# Fitting an antibody to Hfq

How can an antibody cover exposed aromatic rings while accommodating the polar groups beside them? That is the problem at this site on Hfq, an RNA-binding protein from Bacillota, where phenylalanine, tyrosine and histidine lie among amides and charged side chains.

Target sequence: MSKSINIQDTFLNHLRKDSVPVTVYLTNGFQIRGVVRAFDNFTIVIESEGRQQMIYKHAISTFTPQRSISLMPDSGAES

Starting antibody Fv: VH: EVTLKESGPALVKPTQTLTLTCTFSGFSLSSYGYAVGWIRQPPGKALEWLANIFANHPNLYNPSLKNRLTISKDTSKNQVVLTMTNMDPVDTATYYCARFDMIFRAVWGQGTMVTVSS VL: DIQMTQSPSSLSASVGDRVTITCLASEDIFLYLAWYQQKPGKAPKLLIYAASNLESGVPSRFSGSGSGTDYTLTISSLQPEDFATYYCQQLLRPPFTFGGGTKVEIK

Predicted complex (target, then binder):
């Protein structure tokens, strides 16, 4: 059986674990700047200025981290 | 403390270009977090969104009217201008400007009635 | 384009009645919905934002609920000053379409 990597989950998990600042561009033209605190298949929770906002993924046009994120597997890939 | 007021002609002839100005106070379009939009309402009819302008985002236009609409701003004067070309009697409506914030709360101007007739 | 179907288009009710107005979106709008009240000759006034949040200064008899495509505005005990037309608006993506309106007449 082949193992698949969910790029979206890996990406979001990195942003969450490292508290990487992001800019979320919404389909309605507004932007939210903050840190990913949680997510599931349909939603992302962004903390901005001490407040949390739940954003549905369908409302996102683009999602831009402040710095580059590695998508390579961790040390498990080396063993 | 946020206020918006629409100004422009009350009467426009068919084929002419309508120019409306929204003058506002209590916020600025030089910063993120706000948009100014235009909405119209024909007499006895529903509201129709026309356009939004932001600090640093491309303008948004109702696609059914995009060839006729231009929205612009003068942040030093706290003004937004809507231009609508080739006016027709069906465009007779009250035109509102409104401020939208990041959590989608709107504050409306009082509106200005524009009649299109010969 | 996201189409908003609002019902009923009009209704008559007595003071003290519970009034329910519905708004159906042609697709999931993920709670990006506002409710407005408009009295004759006046601009619309925000009642509810993000589907269920009461705007400051709006009486607690107004409430919003729903999710997905189905959204509801409720007036728990109708008052004479609630004579107005009510509109929903989706705010997910442009064009930011409104429902057709519900005219509420007191009697």
């Amino acid at each position: 059986m082949s193992k698949s990597i969910n790029i979206q989950d890996t990406f979001l998990n990195h942003l969450r674990k490292d508290s990487v600042p992001v800019t979320v561009y919404l389909t309605n033209g507004f932007q939210i700047r903050g840190v990913v605190r949680a997510f599931d298949n349909f939603t992302i929770v962004i903390e901005s200025e001490g407040r949390q906002q739940m954003i549905y993924k369908h409302a996102i046009s683009t999602f831009t981290p402040q710095r580059s994120i590695s998508l390579m597997p961790d040390s498990g890939a080396e063993s | 403390e946020v206020t918006l007021k629409e100004s422009g002609p009350a009467l426009v002839k068919p084929t002419q270009t309508l120019t409306l100005t929204c003058t506002f106070s209590g916020f600025s379009l030089s910063s993120y977090g706000y948009a100014v939009g235009w909405i119209r309402q024909p007499p006895g009819k529903a509201l129709e969104w026309l356009a939004n302008i932001f600090a640093n985002h491309p303008n948004l236009y109702n696609p059914s009217l995009k060839n006729r609409l231009t929205i612009s701003k003068d942040t030093s004067k706290n003004q937004v201008v809507l231009t609508m070309t080739n006016m027709d009697p069906v465009d007779t409506a009250t035109y509102y400007c409104a401020r939208f914030d990041m959590i989608f709360r709107a504050v409306w101007g009082q509106g200005t009635m524009v009649t299109v007739s010969s | 384009d996201i189409q908003m179907t609002q019902s009923p288009s009009s209704l008559s009710a007595s003071v003290g009645d519970r009034v329910t107005i519905t708004c159906l979106a042609s697709e999931d709008i993920f709670l990006y919905l506002a409710w407005y009240q408009q009295k004759p000759g006046k601009a619309p006034k925000l009642l509810i934002y993000a589907a269920s949040n009461l705007e400051s200064g709006v009486p607690s008899r107004f409430s919003g609920s729903g999710s997905g495509t189905d959204y509801t505005l409720t007036i728990s005990s109708l008052q004479p000053e609630d004579f107005a037309t009510y509109y929903c608006q989706q705010l997910l993506r442009p064009p930011f379409t409104f429902g057709g309106g519900t005219k509420v007449e007191i009697k």

Antibody residues are marked HC (heavy chain) or LC (light chain), and unmarked residues belong to Hfq. Numbering runs sequentially along each chain. All structures and binding outcomes here are computed predictions, not laboratory measurements. Each mutant is made from, and compared with, the working design, meaning the best so far.

## LC Y32M

Problem: LC Tyr32, in CDR-L1, rests against Ala59 in an Hfq helix. Could you check whether Y32M gives Hfq a stronger partner?

Solution: No, a weaker one is predicted, so tyrosine stays. The mutant cannot be placed reliably, but a flexible methionine may cover alanine less well than a flat ring.

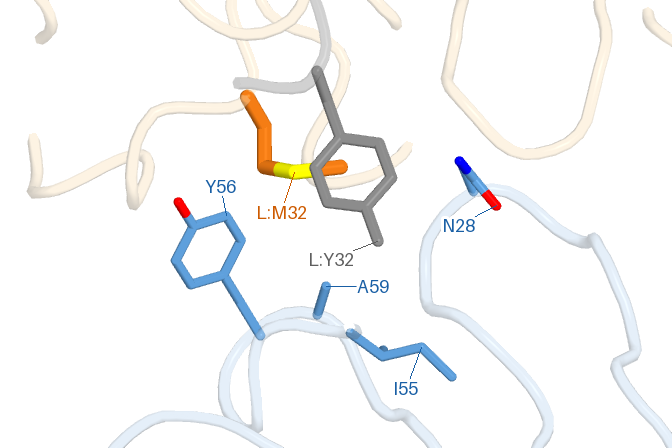
LC Y32M, with the old side chain gray, the new one orange, and Hfq Asn28, Ile55, Tyr56 and Ala59 blue. Here and below, any dashes link polar atoms that lie close in one sampled model; the description keeps to bonds found in a majority of the models.

## HC F54S and LC F30K

Problem: HC Phe54 (CDR-H2) covers Gly29 and Phe30, while LC Phe30 (CDR-L1) meets Tyr56 and His58. Do F54S and F30K together help or harm binding?

Solution: They harm predicted binding severely and are dropped. No dependable pose emerges. Stripping aromatic cover from both patches is the likely cost, though each change's share is unknown.

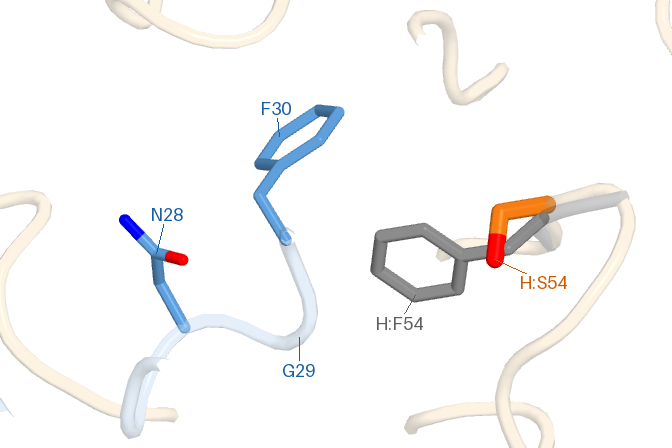
HC F54S, overlaid on the earlier pose, beside Hfq Asn28, Gly29 and Phe30.

## HC Y32W and HC L60R

Problem: HC Tyr32 (CDR-H1) lies against Gln31 and Arg33, and HC Leu60 (CDR-H2) grazes Asn28. Will Y32W with L60R let the antibody engage more strongly?

Solution: No, less strongly in the prediction, and neither is kept. The new contacts are uncertain. Either the larger ring or the added positive charge could be responsible.

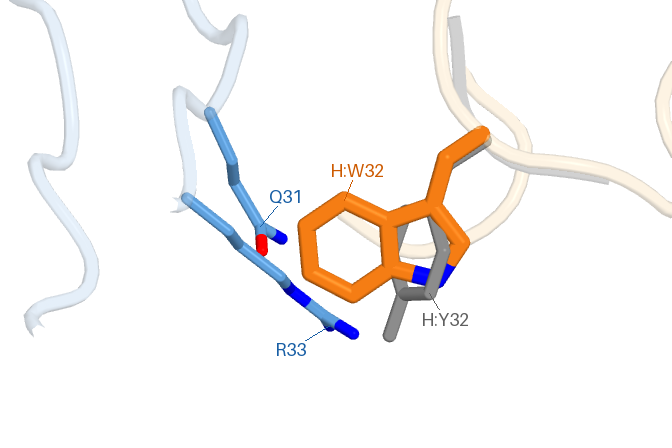
HC Y32W, overlaid on the earlier pose, with Hfq Gln31 and Arg33.

## LC L92Y and LC P94V

Problem: In CDR-L3, LC Leu92 touches Ala59 and hydrogen-bonds through its backbone to Thr27 and Asn28, while LC Pro94 skims Thr27. Is the L92Y, P94V mutant a stronger binder or a weaker one?

Solution: A weaker one, as modelled, so the working design stands. Its pose is unresolved. Losing proline's rigidity or adding tyrosine's bulk might disturb the loop's hydrogen bonds.

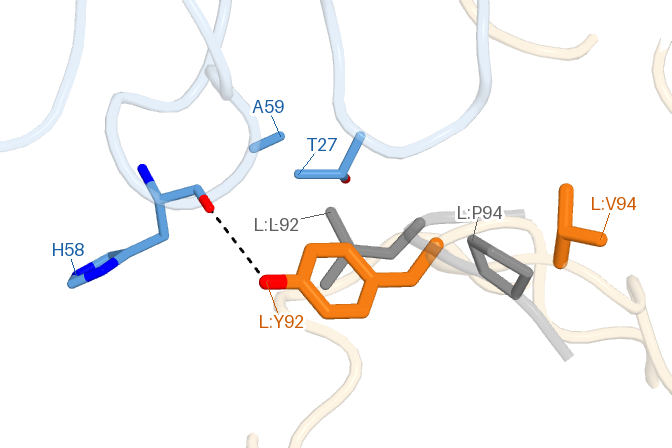
LC L92Y and P94V with Hfq Thr27, His58 and Ala59.

## HC F54Q

Problem: HC Phe54 lies over the strand residues Gly29 and Phe30. What does F54Q alone do to the interaction?

Solution: It loosens the predicted interaction, and phenylalanine stays. No trustworthy geometry is available, but glycine leaves the strand's backbone exposed, and a ring probably covers that flat surface better than a polar amide.

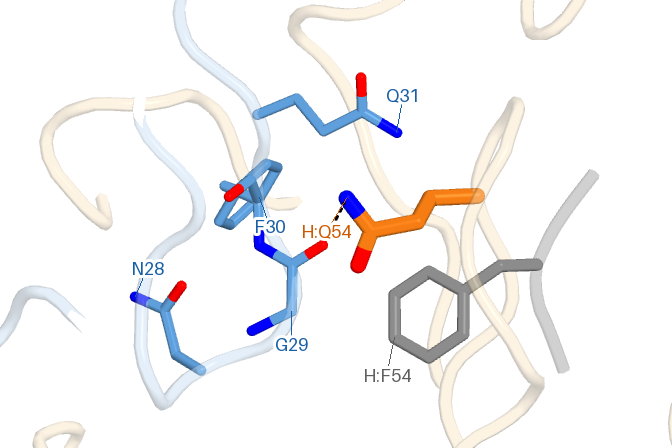
HC F54Q with Hfq Asn28, Gly29, Phe30 and Gln31.

## LC F30Y

Problem: LC Phe30 sits against Tyr56 and His58. Does F30Y give Hfq a stronger partner than the working design?

Solution: Yes, a stronger partner is predicted, and the change is carried forward. LC Tyr30 keeps the ring contacts and adds a hydrogen bond to His58. The hydroxyl plausibly supplies a polar partner without sacrificing packing.

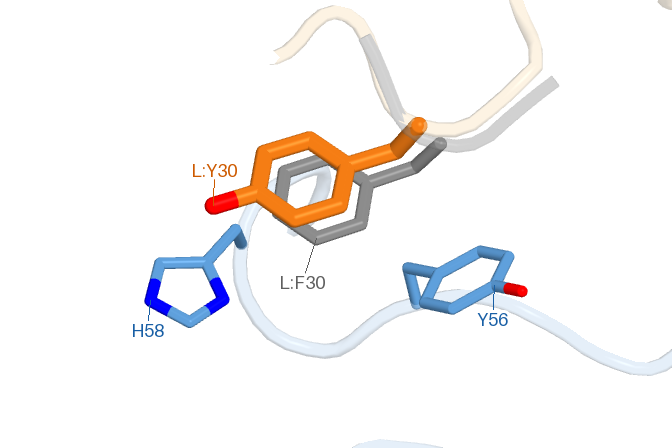
LC F30Y with Hfq Tyr56 and His58.

## HC M102N

Problem: HC Met102, in CDR-H3, leans on Phe30. Tell me plainly whether M102N helps or harms binding.

Solution: It helps computed binding and joins the working design. HC Asn102 only brushes Phe30, Arg51 and Gln53. Elsewhere, HC Phe104 gains contact with Leu26, and HC Asn56 loses a backbone hydrogen bond to Gln31. A small amide may suit these partly polar surroundings, though the contacts do not clearly explain the gain.

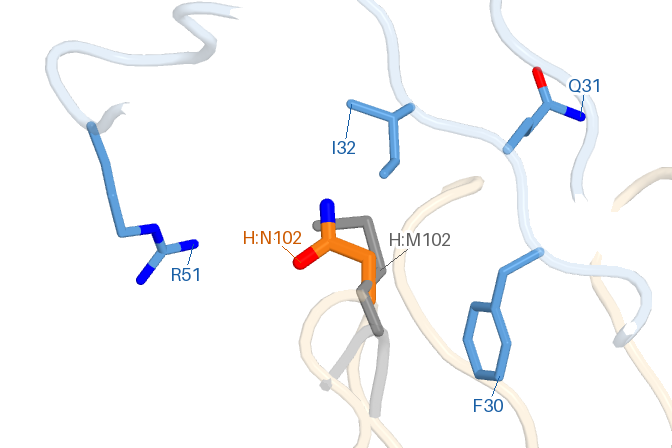
HC M102N with Hfq Phe30, Gln31, Ile32 and Arg51.

## LC L31M and LC L92I

Problem: LC Leu31 (CDR-L1) contacts Tyr56, and LC Leu92 meets Thr27, Asn28 and Ala59. Will L31M with L92I make the antibody engage more strongly?

Solution: No, about as strongly by prediction, so both leucines remain. LC Met31 hardly reaches Tyr56, while LC Ile92 preserves the Ala59 contact and the hydrogen bonds. Because those bonds use the backbone, they probably tolerate a similar side chain.

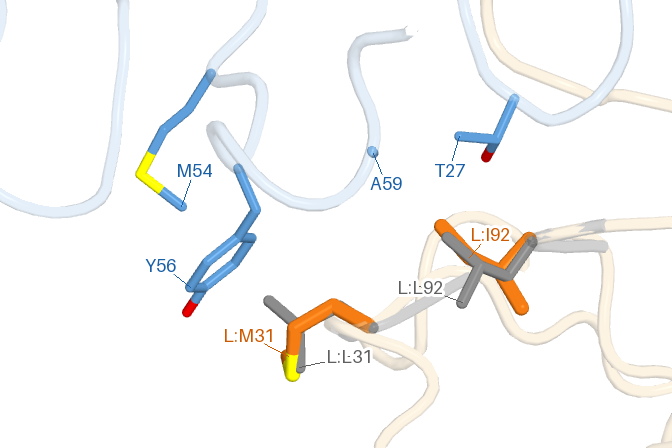
LC L31M and L92I with Hfq Thr27, Met54, Tyr56 and Ala59.

## HC G33L

Problem: HC Gly33, in CDR-H1, makes only glancing contact with Phe30. Which better describes the G33L mutant, a stronger binder or a weaker one?

Solution: A stronger binder, as computed, and leucine is adopted. Its own contact stays marginal, but HC Asn102 now settles against Phe30 and hydrogen-bonds to the Gln31 backbone. The benefit looks indirect: replacing flexible glycine may steady the neighbouring loops.

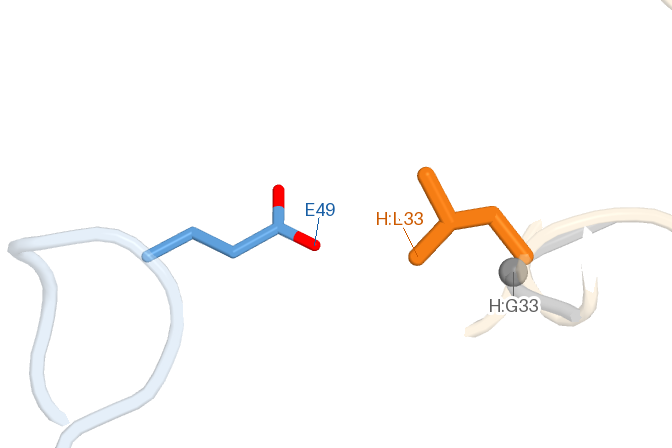
HC G33L with Hfq Glu49.

## HC Y32D and HC H57T

Problem: HC Tyr32 rests on Gln31 and Arg33, and HC His57 (CDR-H2) on Gly29. Say what Y32D with H57T does to the interaction.

Solution: The pair loosens the modelled interaction and is set aside. HC Asp32 forms a salt bridge with Arg33, while HC Thr57 touches Gly29 and hydrogen-bonds to its backbone and to Gln31. However, HC Asn102 loses its bond to Gln31. The new polar contacts, which must displace water, may not repay that loss and the missing rings.

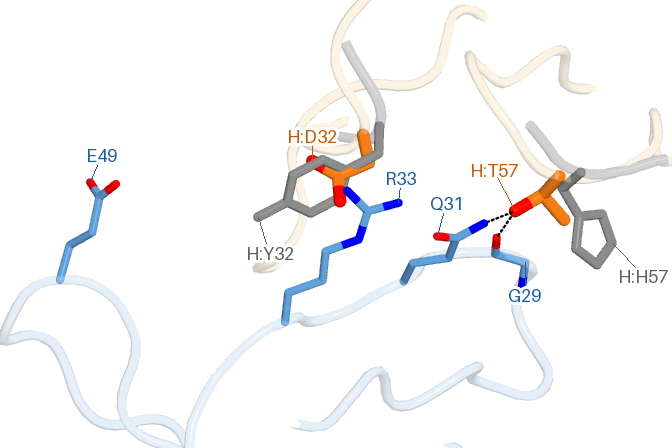
HC Y32D and H57T with Hfq Gly29, Gln31, Arg33 and Glu49.

## HC F54T and HC D101W

Problem: HC Phe54 covers Gly29 and Phe30, whereas HC Asp101 (CDR-H3) scarcely meets Phe30. Could you check whether F54T with D101W gives Hfq a stronger partner?

Solution: No, a far weaker one is predicted, and both are discarded. The pose shifts, with HC Thr54 grazing Gly29 and Gln31 and HC Trp101 hydrogen-bonding to Glu49. HC Leu33 reaches Thr23 and new backbone bonds form to Gln31, but HC Tyr32 leaves Gln31 and HC Asn102 loses its earlier contacts. Either change could drive this rearrangement.

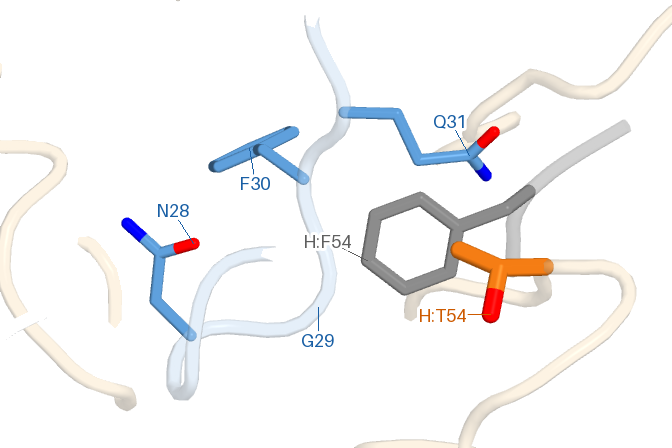
HC F54T with Hfq Asn28, Gly29, Phe30 and Gln31.

## HC F104Q and LC R93K

Problem: HC Phe104 (CDR-H3) contacts Leu26, Asn28 and Phe30, and LC Arg93 (CDR-L3) lies against Thr27. Do F104Q and R93K help or harm?

Solution: Together they help predicted binding, and both are kept. HC Gln104 merely skims Leu26 and Asn28, as LC Lys93 does Thr27. These lighter contacts do not explain the gain, and neither change can take the credit alone.

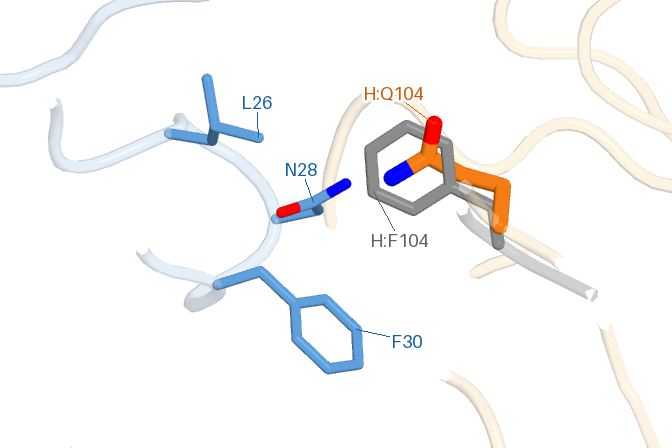
HC F104Q with Hfq Leu26, Asn28 and Phe30.

## HC D101L

Problem: HC Asp101 only just reaches Phe30. Will D101L let the antibody engage Hfq more strongly?

Solution: No, far less strongly in the prediction, so aspartate stays. HC Leu101 finds no lasting contact, and the pose moves. HC Leu33 and HC Asn102 pick up Arg33, while HC Asn102 gives up its Phe30 packing and Gln31 bond, and HC Tyr32 leaves Gln31. Aspartate may support the shape of CDR-H3, which would also fit the shift in the mutant containing D101W.

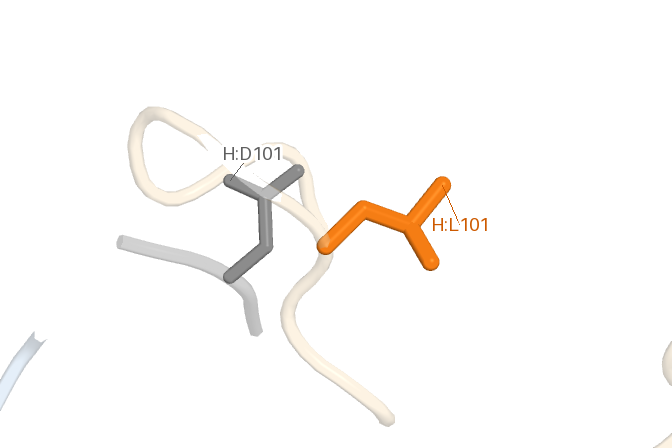
HC D101L, with the earlier antibody overlaid on the new pose.

## HC F100Y

Problem: HC Phe100, in CDR-H3, presses against Phe30. Is the F100Y mutant a stronger binder or a weaker one?

Solution: Neither; it is expected to bind equivalently, and phenylalanine remains. HC Tyr100 keeps the contact, suggesting that the ring is what matters. HC Gln104 gains a hydrogen bond to Asn28 without evident benefit.

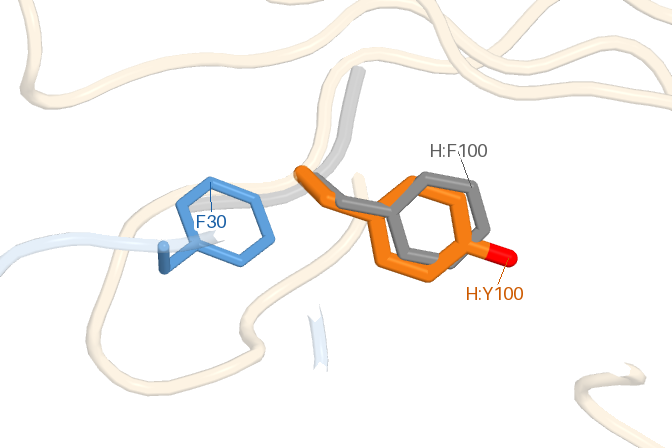
HC F100Y with Hfq Phe30.

## HC N102M

Problem: HC Asn102 touches Phe30 and hydrogen-bonds to the Gln31 backbone. What does restoring methionine through N102M do to the interaction?

Solution: It loosens the computed interaction, so asparagine is retained. HC Met102 contacts Phe30 and Ile32 but lacks the hydrogen bond. Satisfying the strand's backbone appears more valuable here than extra nonpolar contact.

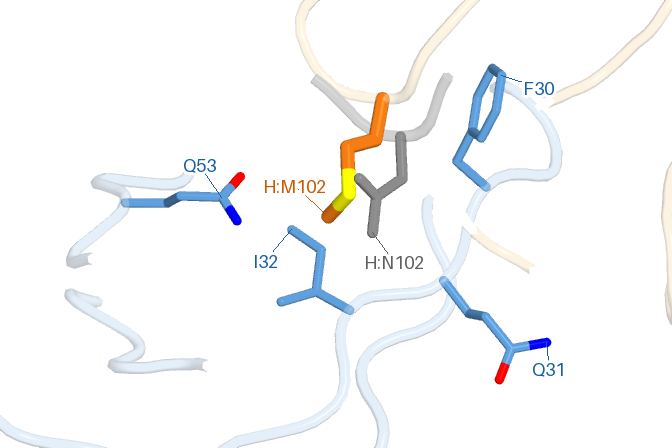
HC N102M with Hfq Phe30, Gln31, Ile32 and Gln53.

## LC L92F

Problem: LC Leu92 rests on Ala59 while its backbone bonds to Thr27 and Asn28. Does L92F give Hfq a stronger partner?

Solution: No, an equivalent one is predicted, and leucine stays. LC Phe92 spreads across Thr27, His58 and Ala59, keeping the bond to Thr27 but losing that to Asn28, which now bonds to HC Gln104. These gains and losses may cancel.

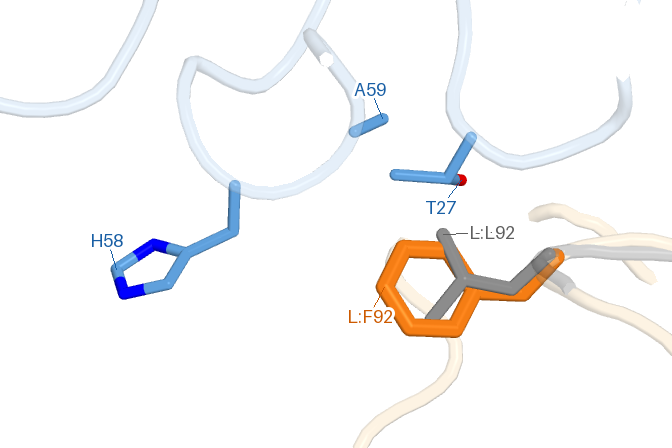
LC L92F with Hfq Thr27, His58 and Ala59.

## What Hfq wants from a binder

The best design in the series carries HC G33L, M102N and F104Q with LC F30Y and R93K. It is predicted to bind far better than the start, with a confidently modelled interface.

Final sequence: VH: EVTLKESGPALVKPTQTLTLTCTFSGFSLSSYLYAVGWIRQPPGKALEWLANIFANHPNLYNPSLKNRLTISKDTSKNQVVLTMTNMDPVDTATYYCARFDNIQRAVWGQGTMVTVSS VL: DIQMTQSPSSLSASVGDRVTITCLASEDIYLYLAWYQQKPGKAPKLLIYAASNLESGVPSRFSGSGSGTDYTLTISSLQPEDFATYYCQQLLKPPFTFGGGTKVEIK

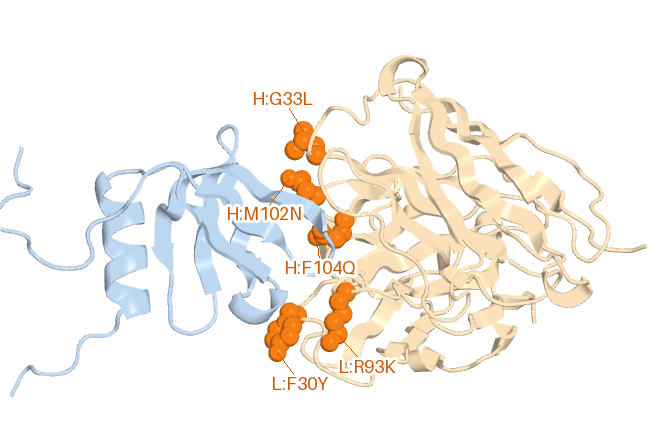
The whole final complex, with Hfq pale blue, the antibody pale orange, and side chains that differ from the start as orange spheres.

The predictions favor nonpolar cover over Hfq Gly29 and Phe30, supplied by HC Phe54 and either phenylalanine or tyrosine at HC 100, flanked by HC Ala35 and HC His57. Along the same strand, HC Tyr32 covers Gln31 and Arg33, and HC 102 does better with an amide that can reach the backbone. Leucine is preferred to glycine at HC 33, and HC Gln104 with LC Lys93 is favored as a pair.

On the light chain, they favor LC Tyr32 against Ala59 and LC Tyr30 against Tyr56 and His58, although the hydrogen bond to His58 is absent from the final model. The backbones of LC Leu91 and LC Leu92 hold the Thr27–Asn28 loop, with LC Phe96 alongside, and LC 92 accepts several hydrophobic side chains.

The predictions argue against making HC Phe54 polar, exchanging LC Tyr32 for methionine, or assuming that extra polar contacts will repay lost rings. They also disfavor a hydrophobic replacement for HC Asp101, even though that residue hardly touches Hfq.